# Side-chain swaps in a nanobody against a DUF4332 protein

The target is a DUF4332 domain-containing protein from Candidatus Woesearchaeota, possibly a single domain of it.

Target sequence: MNILKINTLAEAEKAMKEIGVSTEGIEQMKKKAIHKVIKLKGLDIRAANILKQQILSIGGDLACSKKASMLKGNKTDAILMGTLKQYEQLIPKLEKQPYGLQKIKEKLKSILI

Starting nanobody, numbered sequentially along the chain: EVQLVESGGGTVQPGGSLRLSCEVSGTLSGKFLMGWDRQAPGKQRELVATITSDGDTYYADSVKGRFAISRDKDKNTVYLEMNNLKPEDTAVYYCDVFQLSPSSNLYVDSWGQGTQVTVSS

All structures here are predictions, and each sequence change is judged from the modelled interface, not by experiment.

1. Leu28→Ile/Tyr58→Ser gives a better predicted binder and becomes the parent. In CDR2, Tyr58 lies against the target's loop at Gly73 and Asn74, and the much smaller serine still reaches Gly73, so the ring seems dispensable. Position 28, in CDR1, makes no lasting contact with either side chain. Because the swaps come together, neither can take the credit.

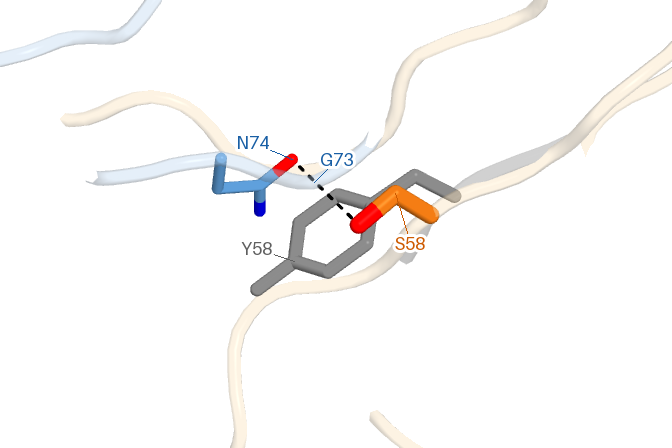
Tyr58→Ser beside target Gly73 and Asn74, with the old side chain gray, the new one orange and the target's residues blue. These views use one predicted model apiece and draw its polar contacts as dashes; the description keeps to bonds found in a majority of the models.

2. Asp96→Lys/Phe98→Tyr scores far below the parent. In the parent's CDR3, Asp96 forms a salt bridge with target Arg46 and hydrogen-bonds to target Tyr99, while Phe98 nestles among the target's Arg46, Asn49, Ile50, Leu71 and Tyr99. The candidate cannot be placed reliably on the target. A positive lysine facing an arginine is a likely cause, though the added hydroxyl may also contribute.

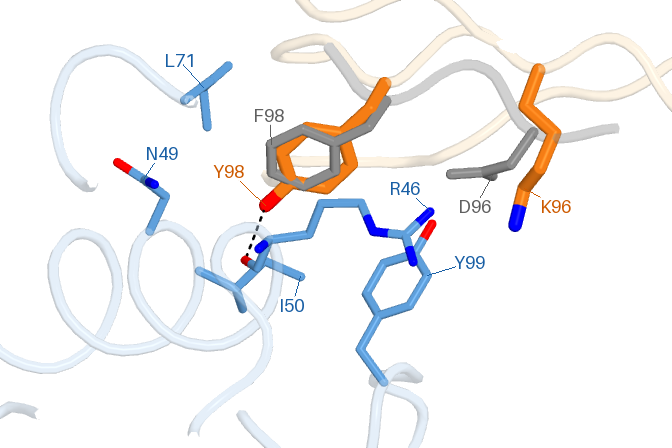
Phe98→Tyr and Asp96→Lys with target Arg46, Asn49, Ile50, Leu71 and Tyr99.

3. With Thr52→Ser, predicted binding is improved, and the swap is kept. This CDR2 threonine only grazes target Met70, Leu71 and Lys72, whereas serine settles against Lys72. Nearby, binder Asp54 gains a salt bridge to Lys72, binder Thr50 hydrogen-bonds to the backbone of target Gly73, and binder Leu33 reaches target Ile45. Removing a methyl group apparently lets CDR2 sit more snugly on the target loop.

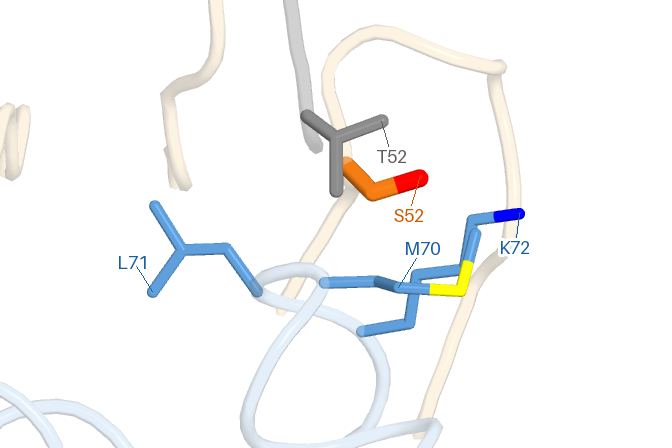
Thr52→Ser next to target Met70, Leu71 and Lys72.

4. Phe98→Asp is computed to be strongly unfavorable. The nanobody adopts a different pose, in which the aspartate forms salt bridges with target Lys103 and Lys107. The phenylalanine's usual site, lined by target Ile50, Leu71 and Tyr99, is probably too hydrophobic for a small charged group, and the new ion pairs do not make up for leaving it.

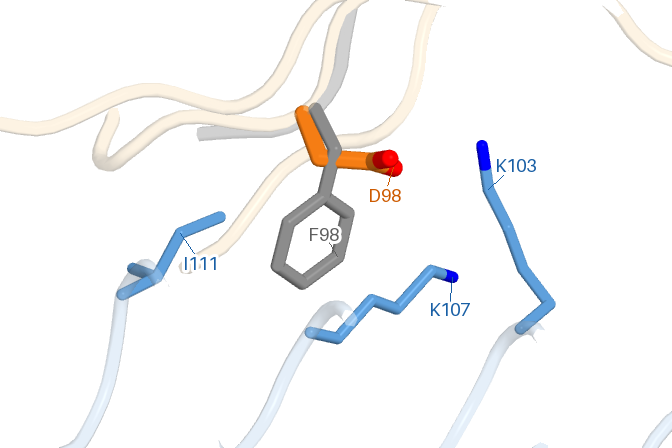
Phe98→Asp with target Lys103, Lys107 and Ile111, the old binder superimposed on the new pose.

5. Ser52→Phe/Asn105→Gly ranks lower than the parent. The ring spreads over target Leu71, Lys72 and Gly73, but the pose shifts. Binder Thr50 and Ser58 lose Gly73, and binder Leu33 loses Leu71, although CDR1 and CDR3 pick up contacts elsewhere. Glycine gives up only the CDR3 asparagine's glancing touch around target Gln53. Crowding at position 52 would fit the earlier gain from shrinking it, but this pair does not isolate that effect.

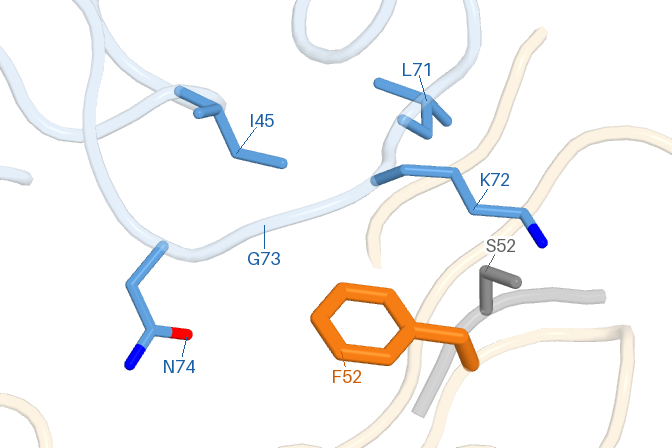
Ser52→Phe with target Ile45, Leu71, Lys72, Gly73 and Asn74.

6. Phe32→Leu/Asp96→Ser makes a poorer predicted binder. In CDR1, position 32 merely brushes target Leu71 before and after. Ser96, short and uncharged, loses both the salt bridge to target Arg46 and the hydrogen bond to target Tyr99. Binder Asp109 moves against Tyr99, while binder Ser101 loses its backbone hydrogen bond to target Gln53. The missing carboxylate is the likelier explanation.

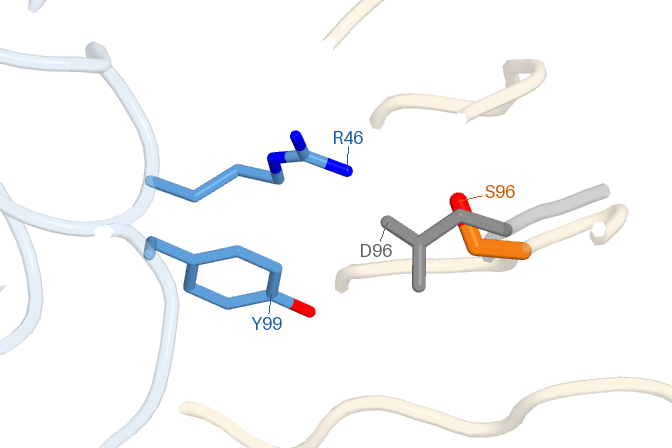
Asp96→Ser with target Arg46 and Tyr99.

7. Phe98→Trp scores far below the parent, and no dependable binding mode emerges. Tryptophan is still aromatic and largely hydrophobic, so those properties alone are not enough. The space between the target's Arg46 helix, Leu71 and Tyr99 may be too tight for its fused rings.

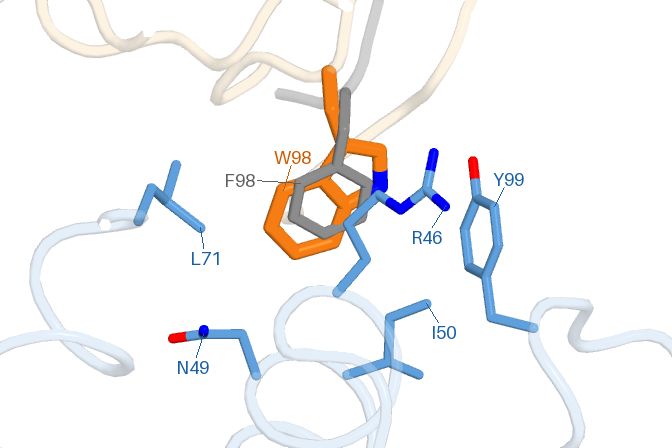
Phe98→Trp with target Arg46, Asn49, Ile50, Leu71 and Tyr99.

8. Asp54→Ala reduces predicted binding. This CDR2 aspartate pairs with target Lys72, and alanine has neither the charge nor the reach to do so. Binder Thr50 also loses its hydrogen bond to target Gly73, and binder Leu33 parts from target Ile45. These contacts appeared together in candidate 3, which suggests that the salt bridge helps hold the whole patch in place.

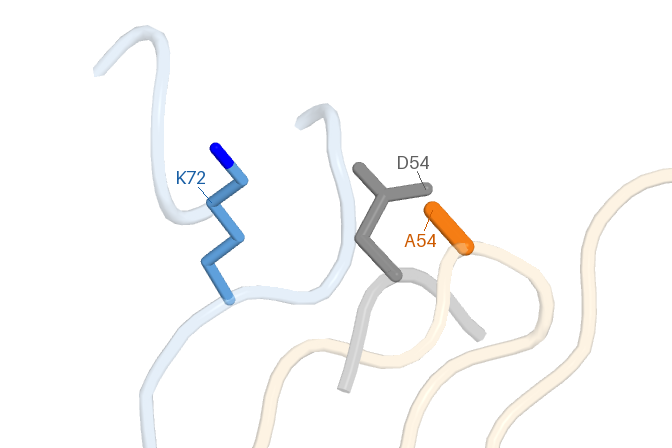
Asp54→Ala beside target Lys72.

9. Asp56→Glu leaves predicted binding essentially unchanged, so the parent keeps its aspartate. Both of these CDR2 side chains rest against target Lys72, and the longer glutamate adds a salt bridge to target Lys67. That pair may be too exposed to water to be worth much.

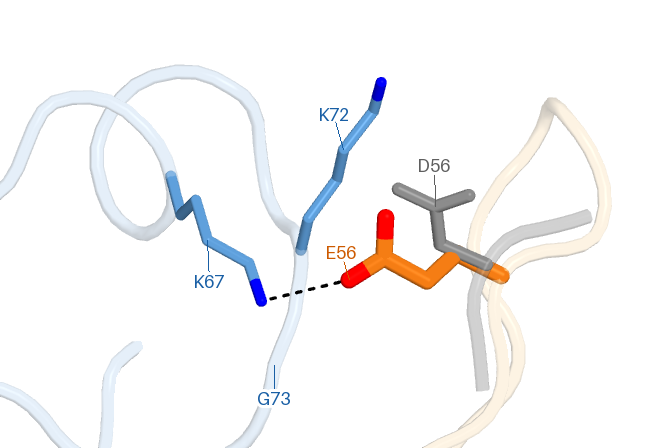
Asp56→Glu with target Lys67, Lys72 and Gly73.

10. Asp96→Gln/Phe98→Tyr ranks far lower than the parent. Tyrosine occupies much the same site as phenylalanine and hydrogen-bonds to the backbone of target Arg46, but no longer touches target Asn49. Glutamine lies against Arg46 without the salt bridge or the bond to target Tyr99. The binder's Leu33, Thr50 and Leu100 also lose contacts, though its Tyr107 gains some. Even without the repulsion expected in candidate 2, the pair fares badly, and the blame could lie with either swap.

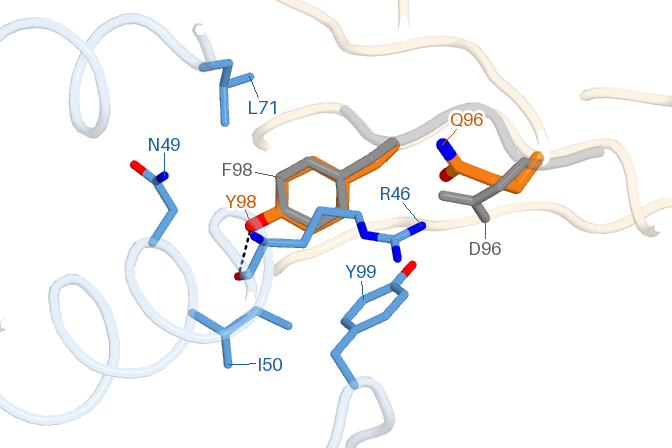
Phe98→Tyr and Asp96→Gln with target Arg46, Asn49, Ile50, Leu71 and Tyr99.

11. Leu33→Glu/Leu100→Tyr is a much poorer predicted binder, with no trustworthy model of the complex. In the parent, Leu33 of CDR1 sits against target Ile45, Arg46 and Leu71, and Leu100 of CDR3 against target Asn49 and Gln53. Burying a carboxylate between isoleucine and leucine is probably costly even with an arginine nearby, although the bulkier tyrosine could also interfere.

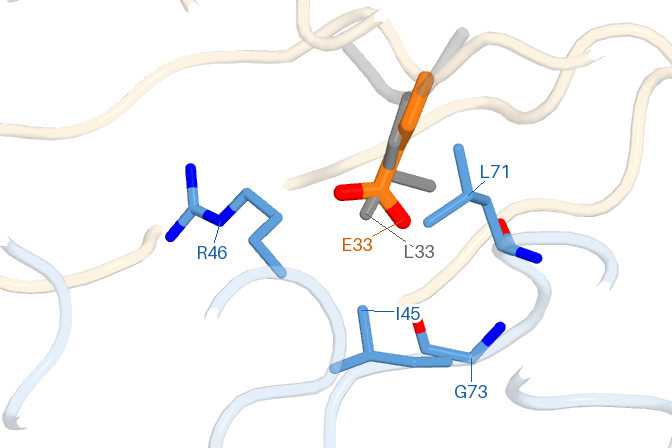
Leu33→Glu with target Ile45, Arg46, Leu71 and Gly73.

12. For Leu33→Ser/Asp54→Ser, predicted binding is sharply reduced, and the nanobody's placement is again uncertain. The serines remove the hydrophobic side chain facing target Ile45 and Leu71 and the charge facing target Lys72. Losing that charge alone was less damaging in candidate 8, which hints that Leu33 matters in its own right.

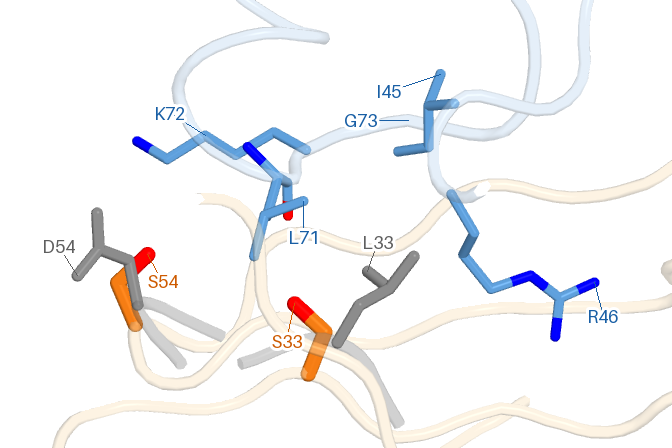
Leu33→Ser and Asp54→Ser, overlaid on the earlier design's pose, with target Ile45, Arg46, Leu71, Lys72 and Gly73.

13. Ser104→Thr ranks higher and becomes the new parent. The CDR3 serine hydrogen-bonds through its backbone to target Gln53, yet the threonine makes no persistent contact. Binder Tyr107 now forms a backbone bond to Gln53 and leans on target Asn49, and binder Lys31 reaches target Leu71. Meanwhile, the binder's Ser101, Leu100 and Gln44 let go of target Gln53, Asn49 and Lys103, respectively. The branched side chain may favor a different loop shape, but the exchange of contacts does not clearly explain the gain.

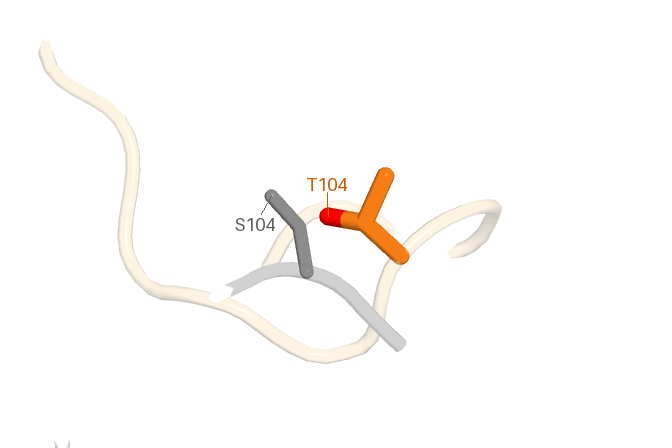
Ser104→Thr, with no target residue near enough to be drawn.

14. Phe98→Val is computed to be highly unfavorable, and the prediction finds no convincing way to dock it. Valine is hydrophobic but short and branched near the backbone. It presumably cannot span the gap from target Arg46 and Ile50 to Leu71 and Tyr99 as the phenyl ring does.

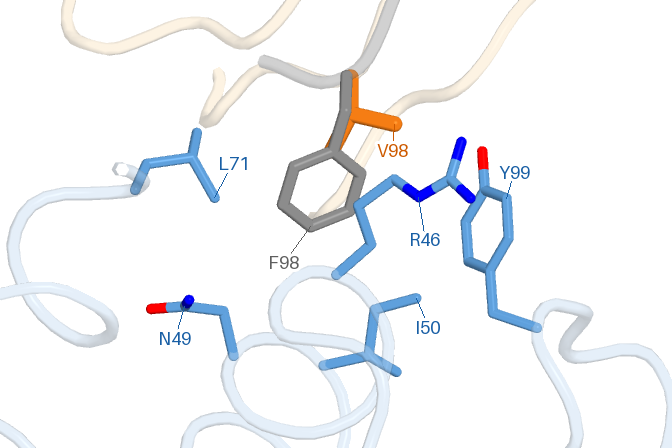
Phe98→Val with target Arg46, Asn49, Ile50, Leu71 and Tyr99.

15. Phe98→Ile also scores far below the parent. Isoleucine keeps target Arg46 and Ile50 but misses Asn49, Leu71 and Tyr99. Binder Asp96 no longer rests against target Tyr99, and binder Asn105 loses its backbone bond to target Gln53. Together with the other swaps here, this points to a site that needs a flat, nonpolar ring of about phenylalanine's size.

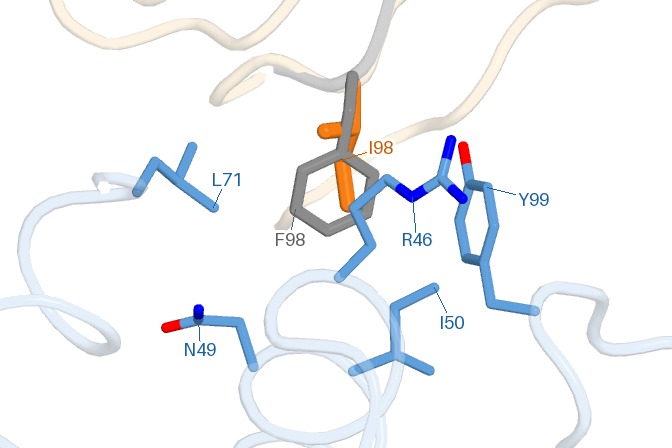
Phe98→Ile with target Arg46, Asn49, Ile50, Leu71 and Tyr99.

16. Asn105→Gly/Asp109→Phe ranks level with the parent and is not carried forward. Position 105 bonds to target Gln53 through its backbone, which glycine does as well as asparagine. At CDR3 position 109, phenylalanine covers target Pro98 and Tyr99 just as aspartate did. Binder Tyr107 gains target Ile50 and framework Trp111 gains target Pro98, without net benefit. Unless the swaps offset each other, both positions seem tolerant.

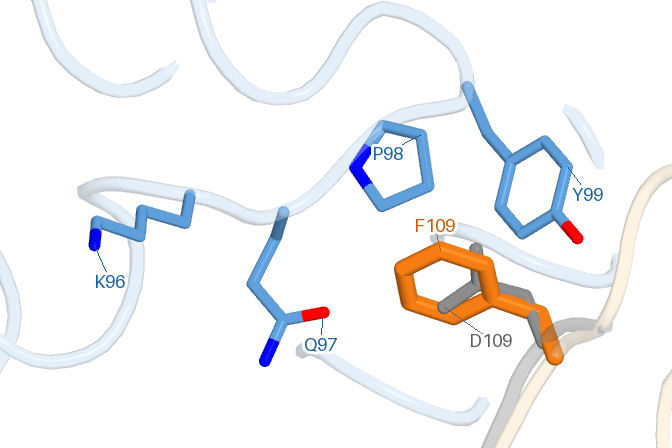
Asp109→Phe with target Lys96, Gln97, Pro98 and Tyr99.

17. Lys31→Leu makes little difference to predicted binding, and the lysine stays. In CDR1, it hydrogen-bonds to the backbone of target Ser69 and touches target Met70 and Leu71. Leucine keeps only Leu71, so either the hydrogen bond adds little or a more hydrophobic contact compensates.

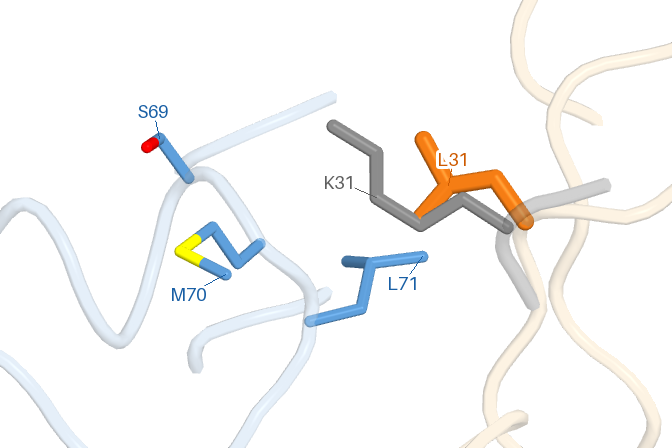
Lys31→Leu with target Ser69, Met70 and Leu71.

18. Leu106→Ala/Tyr107→Met is a poorer predicted binder. In CDR3, position 106 only skims target Gln53 with either residue, and methionine retains the tyrosine's contacts with target Asn49 and Gln53, backbone hydrogen bond included. The contacts therefore do not explain the drop. The larger, original side chains may help support the loop.

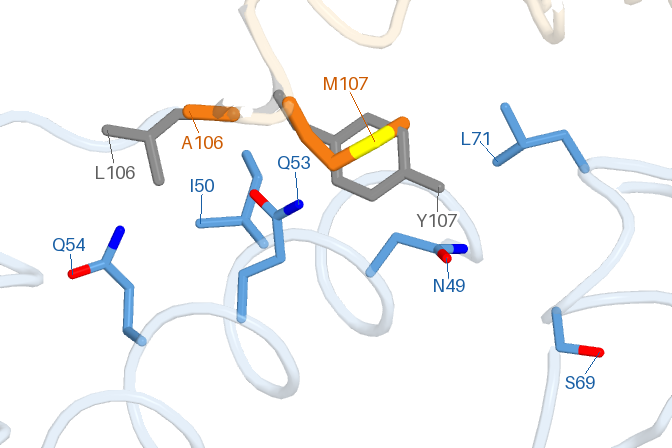
Tyr107→Met and Leu106→Ala with target Asn49, Ile50, Gln53, Gln54, Ser69 and Leu71.

19. Gly30→Ser/Phe32→Met scores above the parent, and both swaps are kept. In CDR1, position 30 stays clear of the target, and position 32 still only brushes target Leu71. The visible change is a restored hydrogen bond from framework Gln44 to target Lys103. The effect is probably indirect, perhaps through the shape of CDR1, and cannot be assigned to either swap.

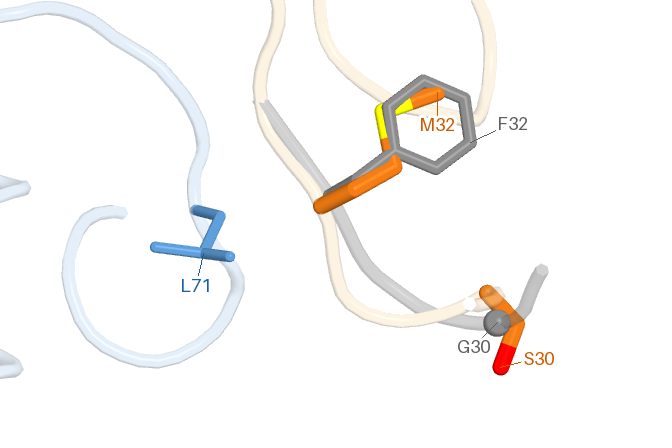
Phe32→Met and Gly30→Ser with target Leu71.

Candidate 19 is the best design overall. It carries Leu28→Ile/Gly30→Ser/Phe32→Met/Thr52→Ser/Tyr58→Ser/Ser104→Thr, has a confidently modelled interface, and is a far better predicted binder than the starting nanobody.

Final sequence: EVQLVESGGGTVQPGGSLRLSCEVSGTISSKMLMGWDRQAPGKQRELVATISSDGDTSYADSVKGRFAISRDKDKNTVYLEMNNLKPEDTAVYYCDVFQLSPSTNLYVDSWGQGTQVTVSS

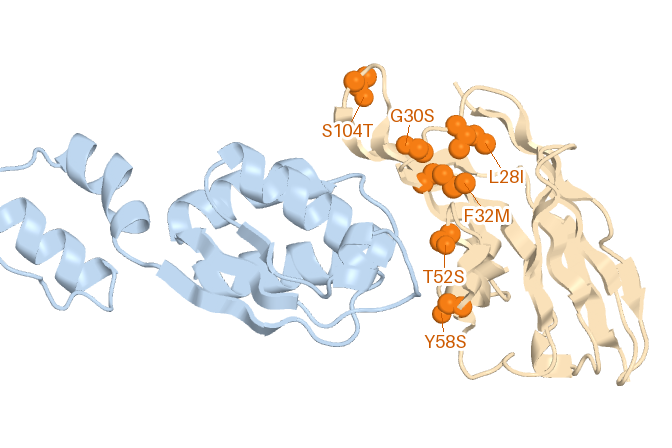
The final complex, with the target pale blue, the binder pale orange and the side chains that differ from the start as orange spheres.

The predictions favor an interface built around the target's Arg46. The clearest requirement is phenylalanine at binder position 98, between that helix and target Leu71 and Tyr99. Beside it, they favor Asp96, which shares Arg46 with framework Asp37, and a hydrophobic Leu33 against target Ile45 and Leu71, although positions 96 and 33 were only changed alongside other swaps.

Along the target's loop from Lys72 to Asn74, the models prefer a small serine at binder position 52 and an aspartate at 54 to pair with Lys72. Serine suffices at 58, where it ends up hydrogen-bonded to Asn74. Target Gln53 is held by the CDR3 backbone, with threonine preferred at 104 and the Leu106 and Tyr107 pair best retained. Binder positions 31, 56, 105 and 109 appear more forgiving.

The predictions argue against charged, aliphatic or oversized residues at binder position 98, against removing the acids at 54 and 96, and probably against polar residues at 33 or bulk at 52. They also give no reason to chase extra peripheral contacts for their own sake, since the computed gains come from modest swaps around an intact core.